A nanobody against a 2S albumin superfamily protein from Brassicaceae, mutant by mutant

The surface this nanobody covers is a mixed one. Part of it is greasy, built from isoleucine, leucine, alanine and proline side chains on the target's helices. Around this lie several acidic residues and one arginine. A binder here has two jobs: to bury apolar surface, and to answer the charges beside it.

The target is a bifunctional inhibitor/lipid-transfer protein/seed storage 2S albumin superfamily protein from Brassicaceae. Its sequence: MKEQIFCQFLVVMMLLSSSQIQGERCNDSGIEVLRGCPDSIDKELPTPPRPSQGCCTLVRIIGMECVCEVINKEIEAAIDMQKLVNVAAACGRPLAPGSQCGSYLVPGGMIRH
The starting nanobody: QVQLVESGGGLVQAGGSLRLSCAASGRTFSTLAMAWFRQAPGKEREFVAAVRSSGNTYYADSVKGRFTISRDNAKNTVFLQMNSLKPEDTAVYYCAATEPFLSVRSISSYAYWGQGTQVTVSS

Structure prediction before any mutation:
Amino acid sequence: MKEQIFCQFLVVMMLLSSSQIQGERCNDSGIEVLRGCPDSIDKELPTPPRPSQGCCTLVRIIGMECVCEVINKEIEAAIDMQKLVNVAAACGRPLAPGSQCGSYLVPGGMIRH
Amino acid sequence: QVQLVESGGGLVQAGGSLRLSCAASGRTFSTLAMAWFRQAPGKEREFVAAVRSSGNTYYADSVKGRFTISRDNAKNTVFLQMNSLKPEDTAVYYCAATEPFLSVRSISSYAYWGQGTQVTVSS
């Protein structure tokens, strides 16, 4: 009984470790989206271009969860977070209204088009 | 790593022209944003111009219309064509590189720097 519970505890711990590893499986891959979409999220371009096919391929493959995981103060200072939200939507991976990406709160419903 | 070497500085008369070059070596030149900064005596280093890998260009207001930044990805080289030079353009000019997702105008974005080349504009 104790040995069987210990074996099941080890399996649960391995599964929990896999879940924590899944949270870490992004392993900064979101940086590749930022690298592939720079003009579309640039704070300084008043009319950002539509995301390129390469940008959207990265967004679709990597996912916005991994992108948001790498967002920090330095990156938020350099990119336009609303443009990033718009890129995600244009590439078919929209961020949910009211969700958070880094410190940015995605606007709730009011910007839908 | 990226190594940057500037050339083309020198002494020039006001109203003249000068072309700076920055040779880059190392990995990933084609994905980096490239920039020129300058530092005049007694002043802080300031942004002059930048070019992203896409070819989009950015200029400080003080040089817009007079300076042109360009890049040649095949030669891993960035250029700054400086026309209509004024004495206030006198400075050490630095080539710099940063990740494409950082601000091109902010000095704190730039991780790679050249040693600088002196430009002196006499009246």
């Amino acid at each position: 009984m104790k040995e069987q519970i210990f074996c099941q505890f080890l399996v649960v711990m391995m599964l929990l470790s896999s879940s924590q590893i899944q949270g870490e499986r992004c392993n900064d891959s979101g940086i590749e989206v930022l690298r592939g979409c720079p003009d579309s999220i640039d704070k300084e371009l008043p009319t950002p271009p539509r995301p390129s096919q390469g940008c959207c391929t990265l967004v679709r493959i990597i996912g916005m969860e991994c992108v948001c995981e790498v967002i920090n103060k330095e990156i938020e200072a350099a990119i336009d977070m609303q443009k990033l939200v718009n890129v995600a939507a244009a590439c078919g991976r929209p961020l949910a209204p009211g969700s958070q990406c880094g410190s940015y709160l995605v606007p709730g419903g009011m910007i839908r088009h | 790593q990226v190594q940057l070497v500037e050339s083309g500085g020198g002494l020039v008369q006001a109203g003249g022209s000068l072309r700076l070059s920055c040779a880059a070596s190392g990995r990933t030149f084609s994905t980096l944003a490239m920039a020129w900064f300058r530092q005049a005596p007694g002043k802080e280093r300031e942004f002059v111009a930048a070019v992203r890998s896409s070819g989009n260009t950015y200029y400080a207001d003080s040089v817009k219309g007079r300076f042109t930044i360009s890049r040649d990805n095949a030669k891993n080289t960035v250029f700054l064509q400086m026309n209509s030079l004024k004495p206030e353009d006198t400075a050490v000019y630095y080539c710099a590189a940063t990740e494409p997702f950082l601000s091109v105008r902010s000095i704190s974005s730039y991780a790679y720097w050249g040693q600088g080349t002196q430009v002196t504009v006499s009246s």

Residues are counted sequentially along each chain as shown, not by an antibody numbering scheme. On the target, the helical part of the site comprises Ile31, Leu34, Arg35, Pro38, Asp39, Glu74, Ile75, Ala77 and Ala78; the loops add Asp42, Glu44, Leu45 and Ile79. On the binder, every mutation below falls in CDR2 or CDR3. All structures and binding effects described here are computed from models; none has been measured. The starting design has no reliably predicted placement on the target, so what its residues touch is unknown.

1. The first mutant combines Y58V in CDR2 with F101W in CDR3. The first mutation swaps an aromatic ring for a small apolar side chain; the second trades one aromatic for a larger one. Neither old residue has a known contact. The pair is predicted to impair binding, and the starting design stays the running best. The mutant has no dependable placement either, so the contacts explain nothing, and the two effects can't be separated.

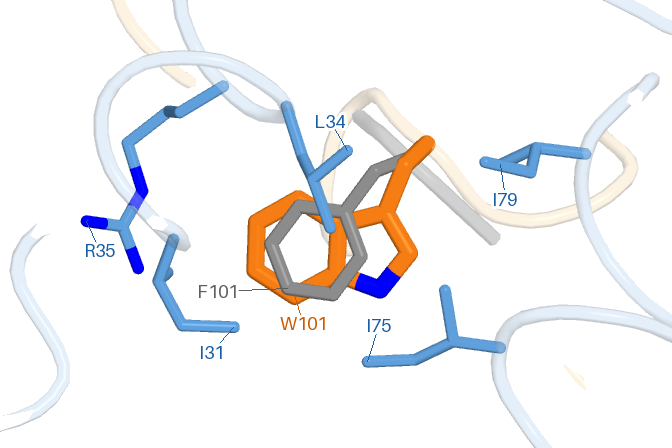
Close-up of F101W with target residues Ile31, Leu34, Arg35, Ile75 and Ile79; the old side chain is gray, the new one orange and the target blue. Each close-up shows one of several predicted models, with close polar atoms joined by dashes; the text counts only contacts that most of the models share.

2. F101D changes the same CDR3 position alone, putting a small, negatively charged side chain where the binder's Phe101 was. What that phenylalanine touches is still unknown. The mutation is predicted to be deleterious and is dropped. No trustworthy contacts emerge, but a charged group is probably a poor substitute for an apolar ring on a partly greasy surface.

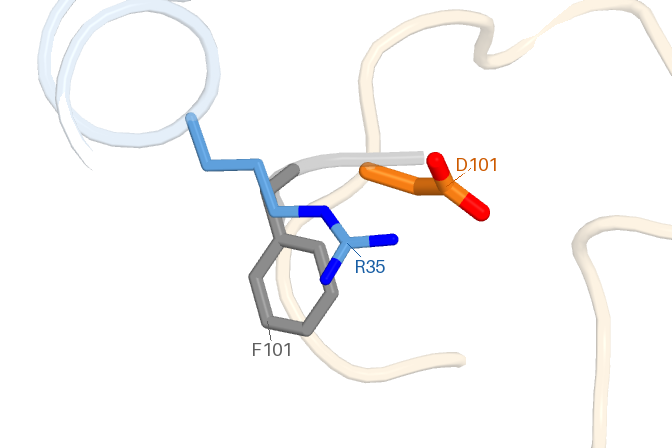
Close-up of F101D near the target's Arg35, with the old binder laid onto the new pose.

3. S103G removes a small polar side chain from CDR3, leaving only hydrogen. The contacts of the binder's Ser103 are not known. This mutant is predicted to be damaging, and the running best is unchanged. With no clear interface to inspect, one plausible reason is that glycine makes the loop more flexible.

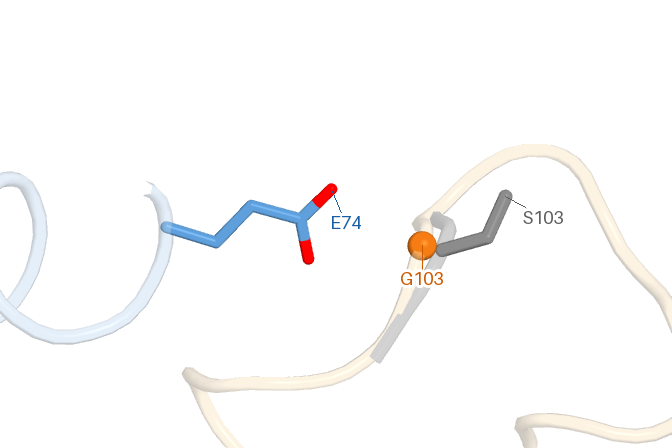
Close-up of S103G near the target's Glu74, with the old binder laid onto the new pose.

4. Here N56R places a long, positive side chain in CDR2, while P100L replaces a rigid CDR3 proline with leucine. Again, neither old residue has a known partner. Arginine might seem suited to an acidic surface, yet the double mutant is predicted to impair binding and is not kept. Its placement stays uncertain, and nothing shows which mutation is responsible.

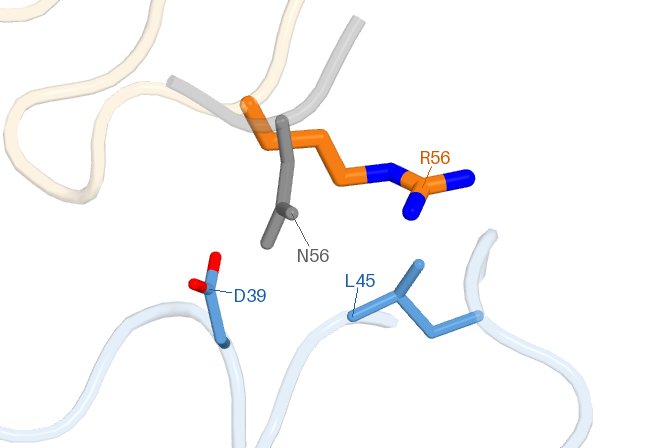
Close-up of N56R with target residues Asp39 and Leu45.

5. R52Y and L102K together take a positive charge out of CDR2 and add one to CDR3. The old residues' contacts are unknown. The combination is predicted to be deleterious, so the starting design remains the running best. No reliable contacts appear, and the result can't be assigned to either position.

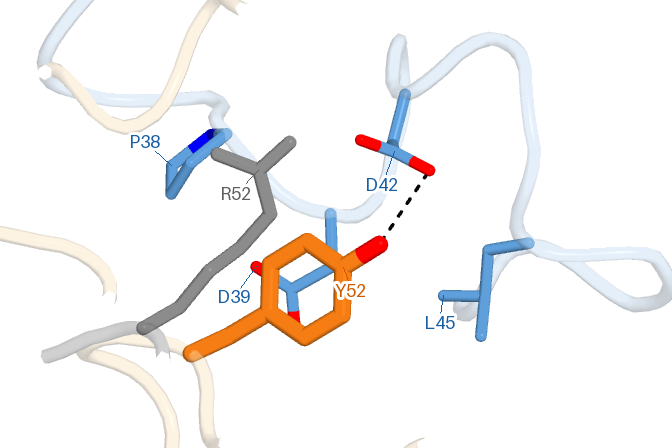
Close-up of R52Y with target residues Pro38, Asp39, Asp42 and Leu45.

6. N56I returns to CDR2 and exchanges a polar asparagine, with no known contact, for a branched apolar side chain. This mutation is predicted to improve binding greatly, and it becomes the running best. The complex now has a confident predicted placement, in which the binder's Ile56 rests against the target's Asp39 and Leu45. Its apolar side chain likely suits Leu45 better than asparagine's polar amide does.

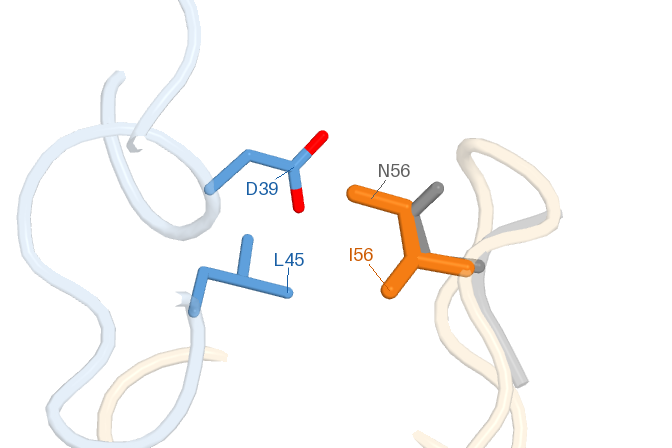
Close-up of N56I with target residues Asp39 and Leu45.

7. The next mutant pairs I56N, which restores the original asparagine, with P100E in CDR3. In the running best, Ile56 lies against Asp39 and Leu45, and the binder's Pro100 against the target's Arg35 and Pro38. The pair is predicted to be strongly deleterious and is rejected. The clear placement disappears. Losing Ile56 probably contributes, since that mutation alone made the difference before; the share due to P100E is unknown, even though glutamate's charge is opposite to Arg35's.

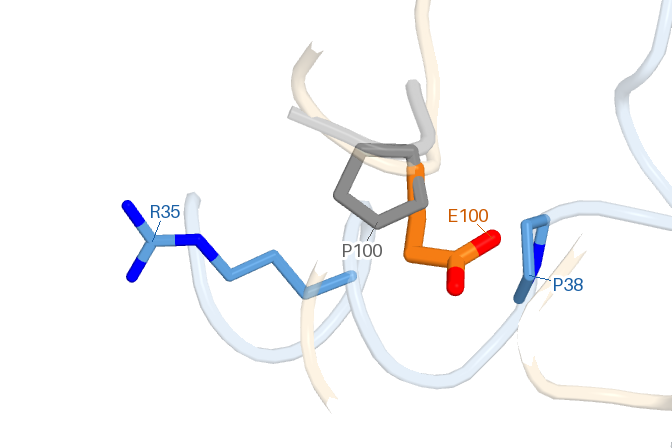
Close-up of P100E with target residues Arg35 and Pro38.

8. S103G is tried again, now on the design carrying Ile56, where the binder's Ser103 sits against the target's Ala78. It is predicted to impair binding, and the running best stands. Gly103 makes only slight contact with Ala78. Nearby, Leu102 loses its contact with Glu74, while Phe101 gains one with Ile79. The smaller side chain, and perhaps a looser loop, may account for the shift.

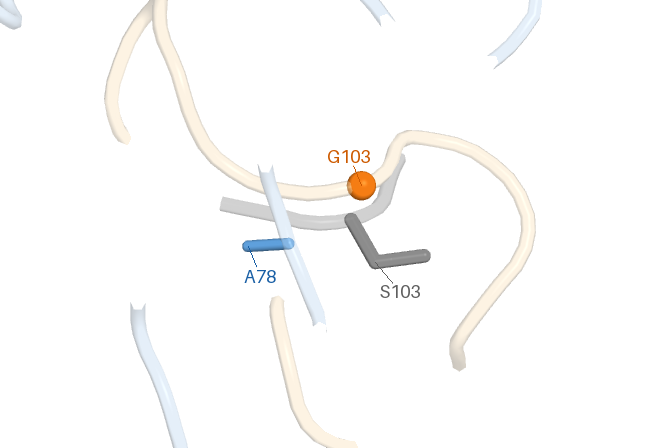
Close-up of S103G with the target's Ala78.

9. S54D and P100D add two acidic residues, one in each loop. The binder's Ser54 hydrogen-bonds to the target's Asp39, and Pro100 covers Arg35 and Pro38. Together the mutations are predicted to be highly damaging, and neither is carried forward. No dependable placement survives. An aspartate at 54 would probably be repelled by Asp39, but the pair doesn't reveal how much each change costs.

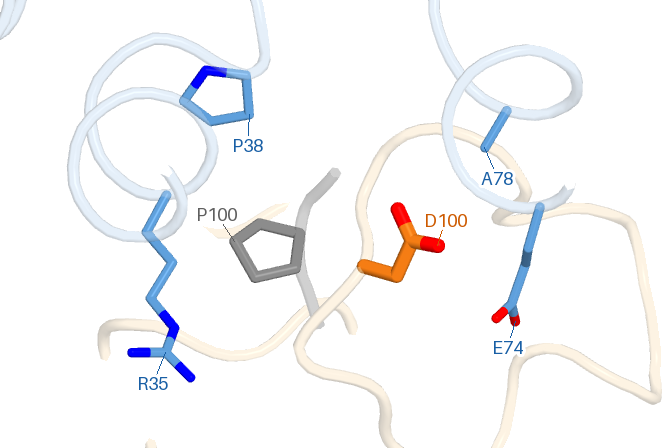
Close-up of P100D with target residues Arg35, Pro38, Glu74 and Ala78, the variant laid onto the earlier design's pose.

10. F101V keeps position 101 apolar but removes its ring. In the running best, Phe101 contacts Ile31, Leu34, Arg35 and Ile75 of the target. The mutation is predicted to be severely deleterious, and phenylalanine stays. The reliable placement is lost, probably because valine is too small to cover the same surface.

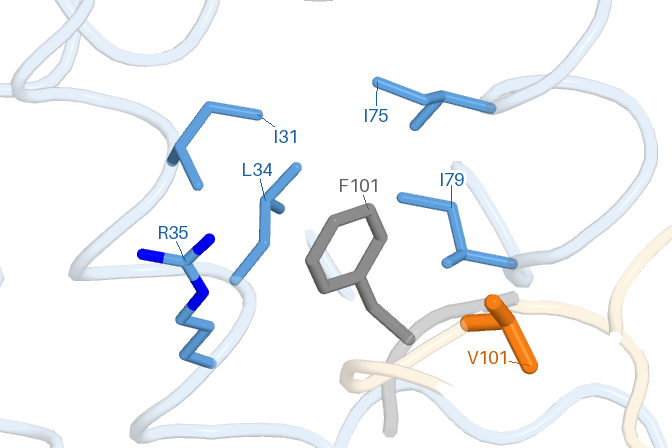
Close-up of F101V with target residues Ile31, Leu34, Arg35, Ile75 and Ile79, the variant laid onto the earlier design's pose.

11. R105N replaces a positive CDR3 side chain with a neutral, shorter one. The binder's Arg105 lies along the target's Glu44 and forms a salt bridge with it. Binding is predicted to be greatly impaired, so the mutant is set aside. No confident contacts remain; asparagine carries no charge to pair with Glu44, which is the likely cause.

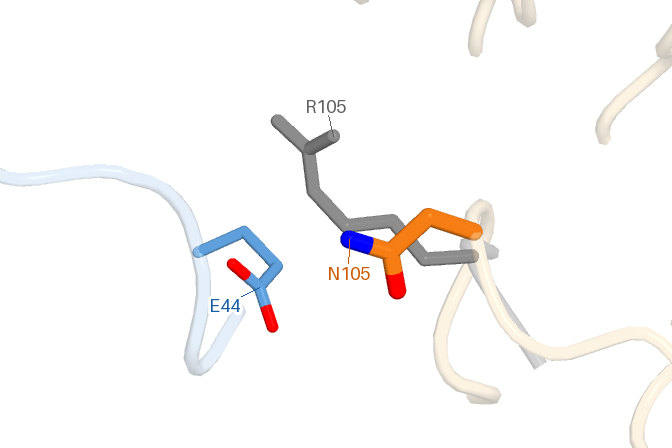
Close-up of R105N with the target's Glu44.

12. L102H puts a more polar, ring-shaped side chain in place of the binder's Leu102, which contacts the target's Glu74. This mutant is predicted to be very damaging and goes no further. The placement becomes unreliable, perhaps because histidine gives up leucine's purely apolar character.

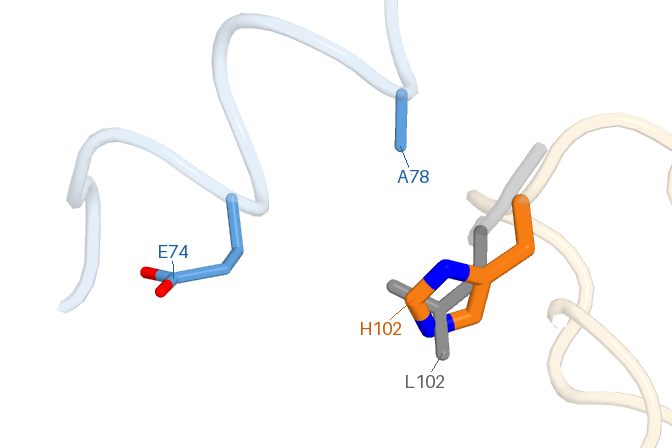
Close-up of L102H with target residues Glu74 and Ala78.

13. S106R introduces a long, positive side chain late in CDR3, where the binder's Ser106 has no lasting contact with the target. The mutation is predicted to be strongly advantageous and is carried forward in the new running best. Yet Arg106 has no lasting target contact either, so the contacts don't explain the gain.

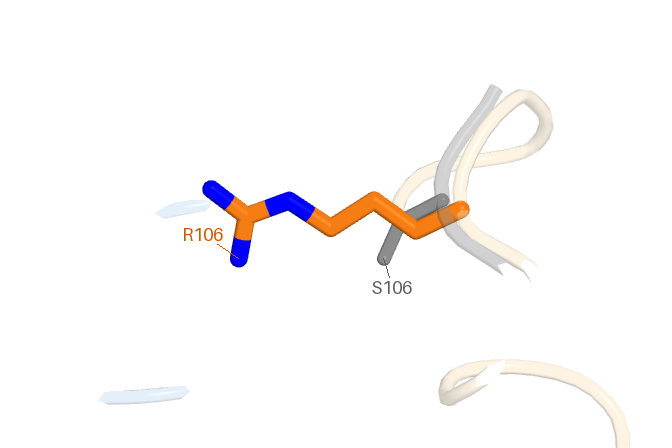
Close-up of S106R; no target residue is close enough to be drawn.

14. S54A isolates a single change at 54, removing the hydroxyl of the serine that hydrogen-bonds to the target's Asp39. It is predicted to be strongly deleterious, and Ser54 is kept. Ala54 only grazes Asp39. Because alanine is about as small as serine but can't make a side-chain hydrogen bond, the lost bond is the likely reason.

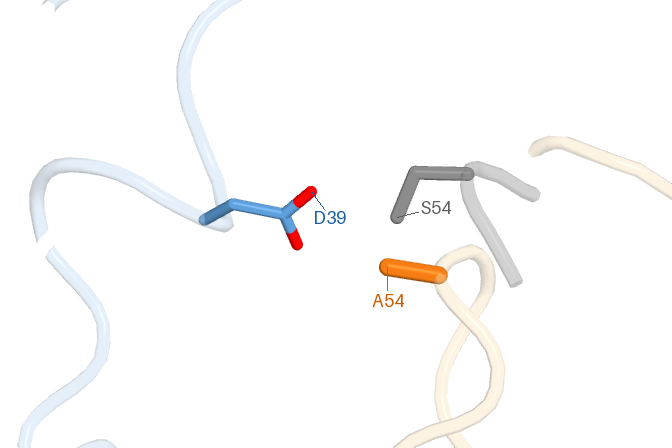
Close-up of S54A with the target's Asp39.

15. S53Q lengthens a polar CDR2 side chain, while R106S restores the original serine in CDR3. Neither Ser53 nor Arg106 holds a target contact. The pair is predicted to be beneficial and becomes the running best. The new residues don't touch the target steadily either, but the neighboring Arg52 now hydrogen-bonds to the backbone of Pro38 and lies against Pro38 and Asp42. This design differs from the one in paragraph 6 only by S53Q and outranks it, so the glutamine seems to help, perhaps indirectly.

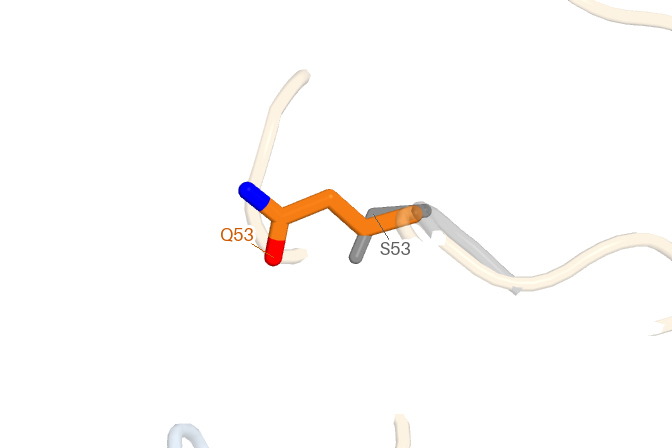
Close-up of S53Q; no target residue is close enough to be drawn.

16. L102I is a subtle test: both side chains are apolar and equal in atom count, but branched differently. Leu102 contacts the target's Glu74. The swap is predicted to impair binding severely, and leucine is retained. Ile102 moves to Ala78, while Arg52 loses its hydrogen bond to Pro38, Pro100 its contact with Arg35, and Phe101 its contact with Ile75. Side-chain shape, not just greasiness, therefore seems to matter.

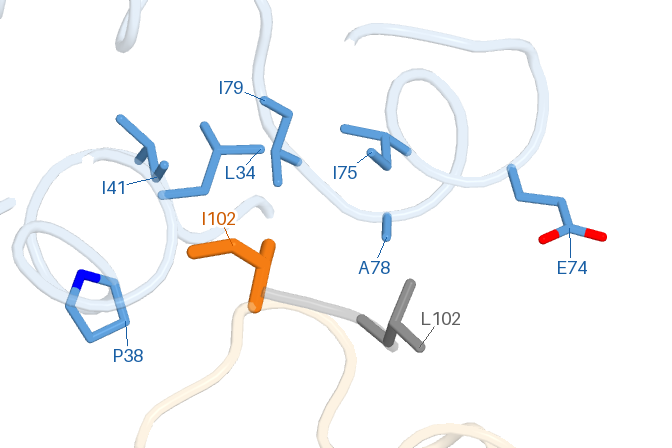
Close-up of L102I with target residues Leu34, Pro38, Ile41, Glu74, Ile75, Ala78 and Ile79.

17. S54Y brings a hydroxyl on a much larger, aromatic side chain to the position where Ser54 hydrogen-bonds to Asp39. It is predicted to be highly damaging, leaving the running best as it was. Tyr54 makes only marginal contact with Asp39, and the hydrogen bond is gone. Its bulk probably doesn't suit this spot.

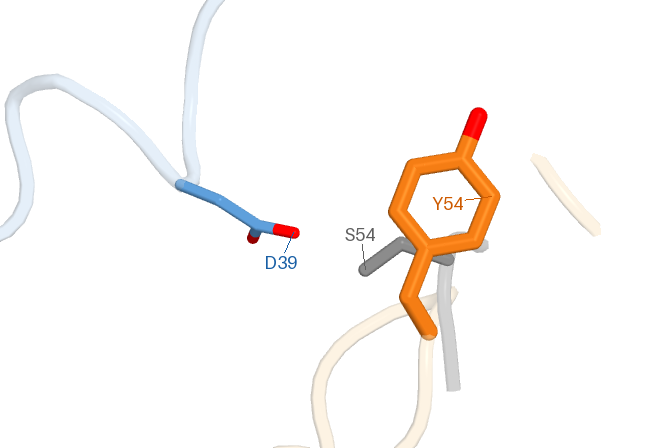
Close-up of S54Y with the target's Asp39.

18. Y58R and P100E change both loops. The binder's Tyr58 hydrogen-bonds to Asp42 and lies against Asp42 and Glu44; Pro100 covers Arg35 and Pro38. On charge alone, each newcomer faces an opposite partner. Even so, the pair is predicted to be strongly deleterious and is discarded. No reliable placement remains, and the two contributions can't be separated.

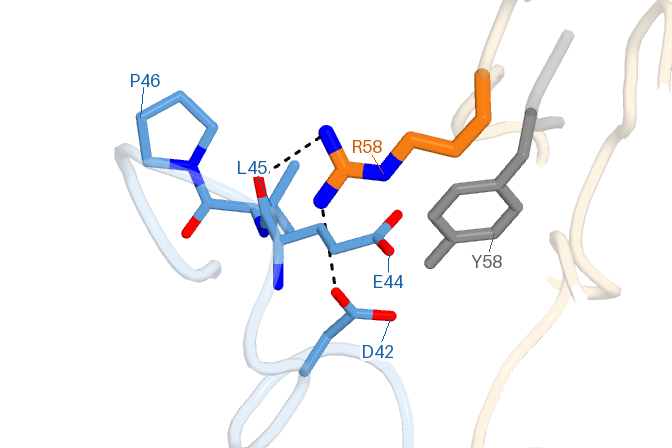
Close-up of Y58R with target residues Asp42, Glu44, Leu45 and Pro46.

The overall best is the mutant from paragraph 15, which differs from the starting design by S53Q and N56I and is predicted to bind far better.
The final sequence: QVQLVESGGGLVQAGGSLRLSCAASGRTFSTLAMAWFRQAPGKEREFVAAVRQSGITYYADSVKGRFTISRDNAKNTVFLQMNSLKPEDTAVYYCAATEPFLSVRSISSYAYWGQGTQVTVSS

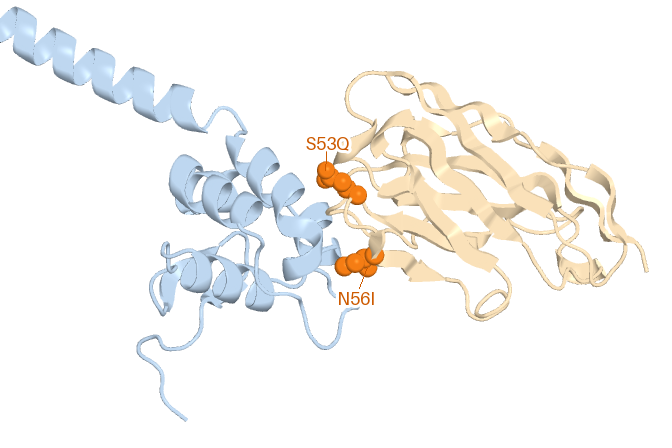
The whole final complex, with the target in pale blue, the binder in pale orange, and the side chains that differ from the start as orange spheres.

What does this target want from a binder? In CDR3, the predictions favor a large aromatic at 101 over the target's Ile31, Leu34, Arg35 and Ile75: valine and aspartate both fail there, while tryptophan was tried only alongside Y58V. Position 102 favors leucine itself, since histidine and even isoleucine cost heavily. Arg105 answers Glu44 with its charge, and Glu99, never varied, pairs with Arg35. Ser103 is preferred to glycine.

In CDR2, position 56 favors an apolar side chain beside Leu45. Position 54 favors one that is both small and able to hydrogen-bond to Asp39; alanine lacks the second property, tyrosine the first. Arg52 pairs with Asp39 and Asp42, and Tyr58 meets Asp42 and Glu44.

Some lessons stay tentative. Replacements at 52, 58 and 100 always came with another mutation, so keeping Arg52, Tyr58 and Pro100 is the cautious choice, not a proven need. Gln53 and Arg106 help in the predictions without steady contacts of their own, and the two were never combined.

Above all, the predictions advise against trimming the apolar core, removing the positive charge that faces Glu44, or assuming that an opposite charge alone will make a good replacement.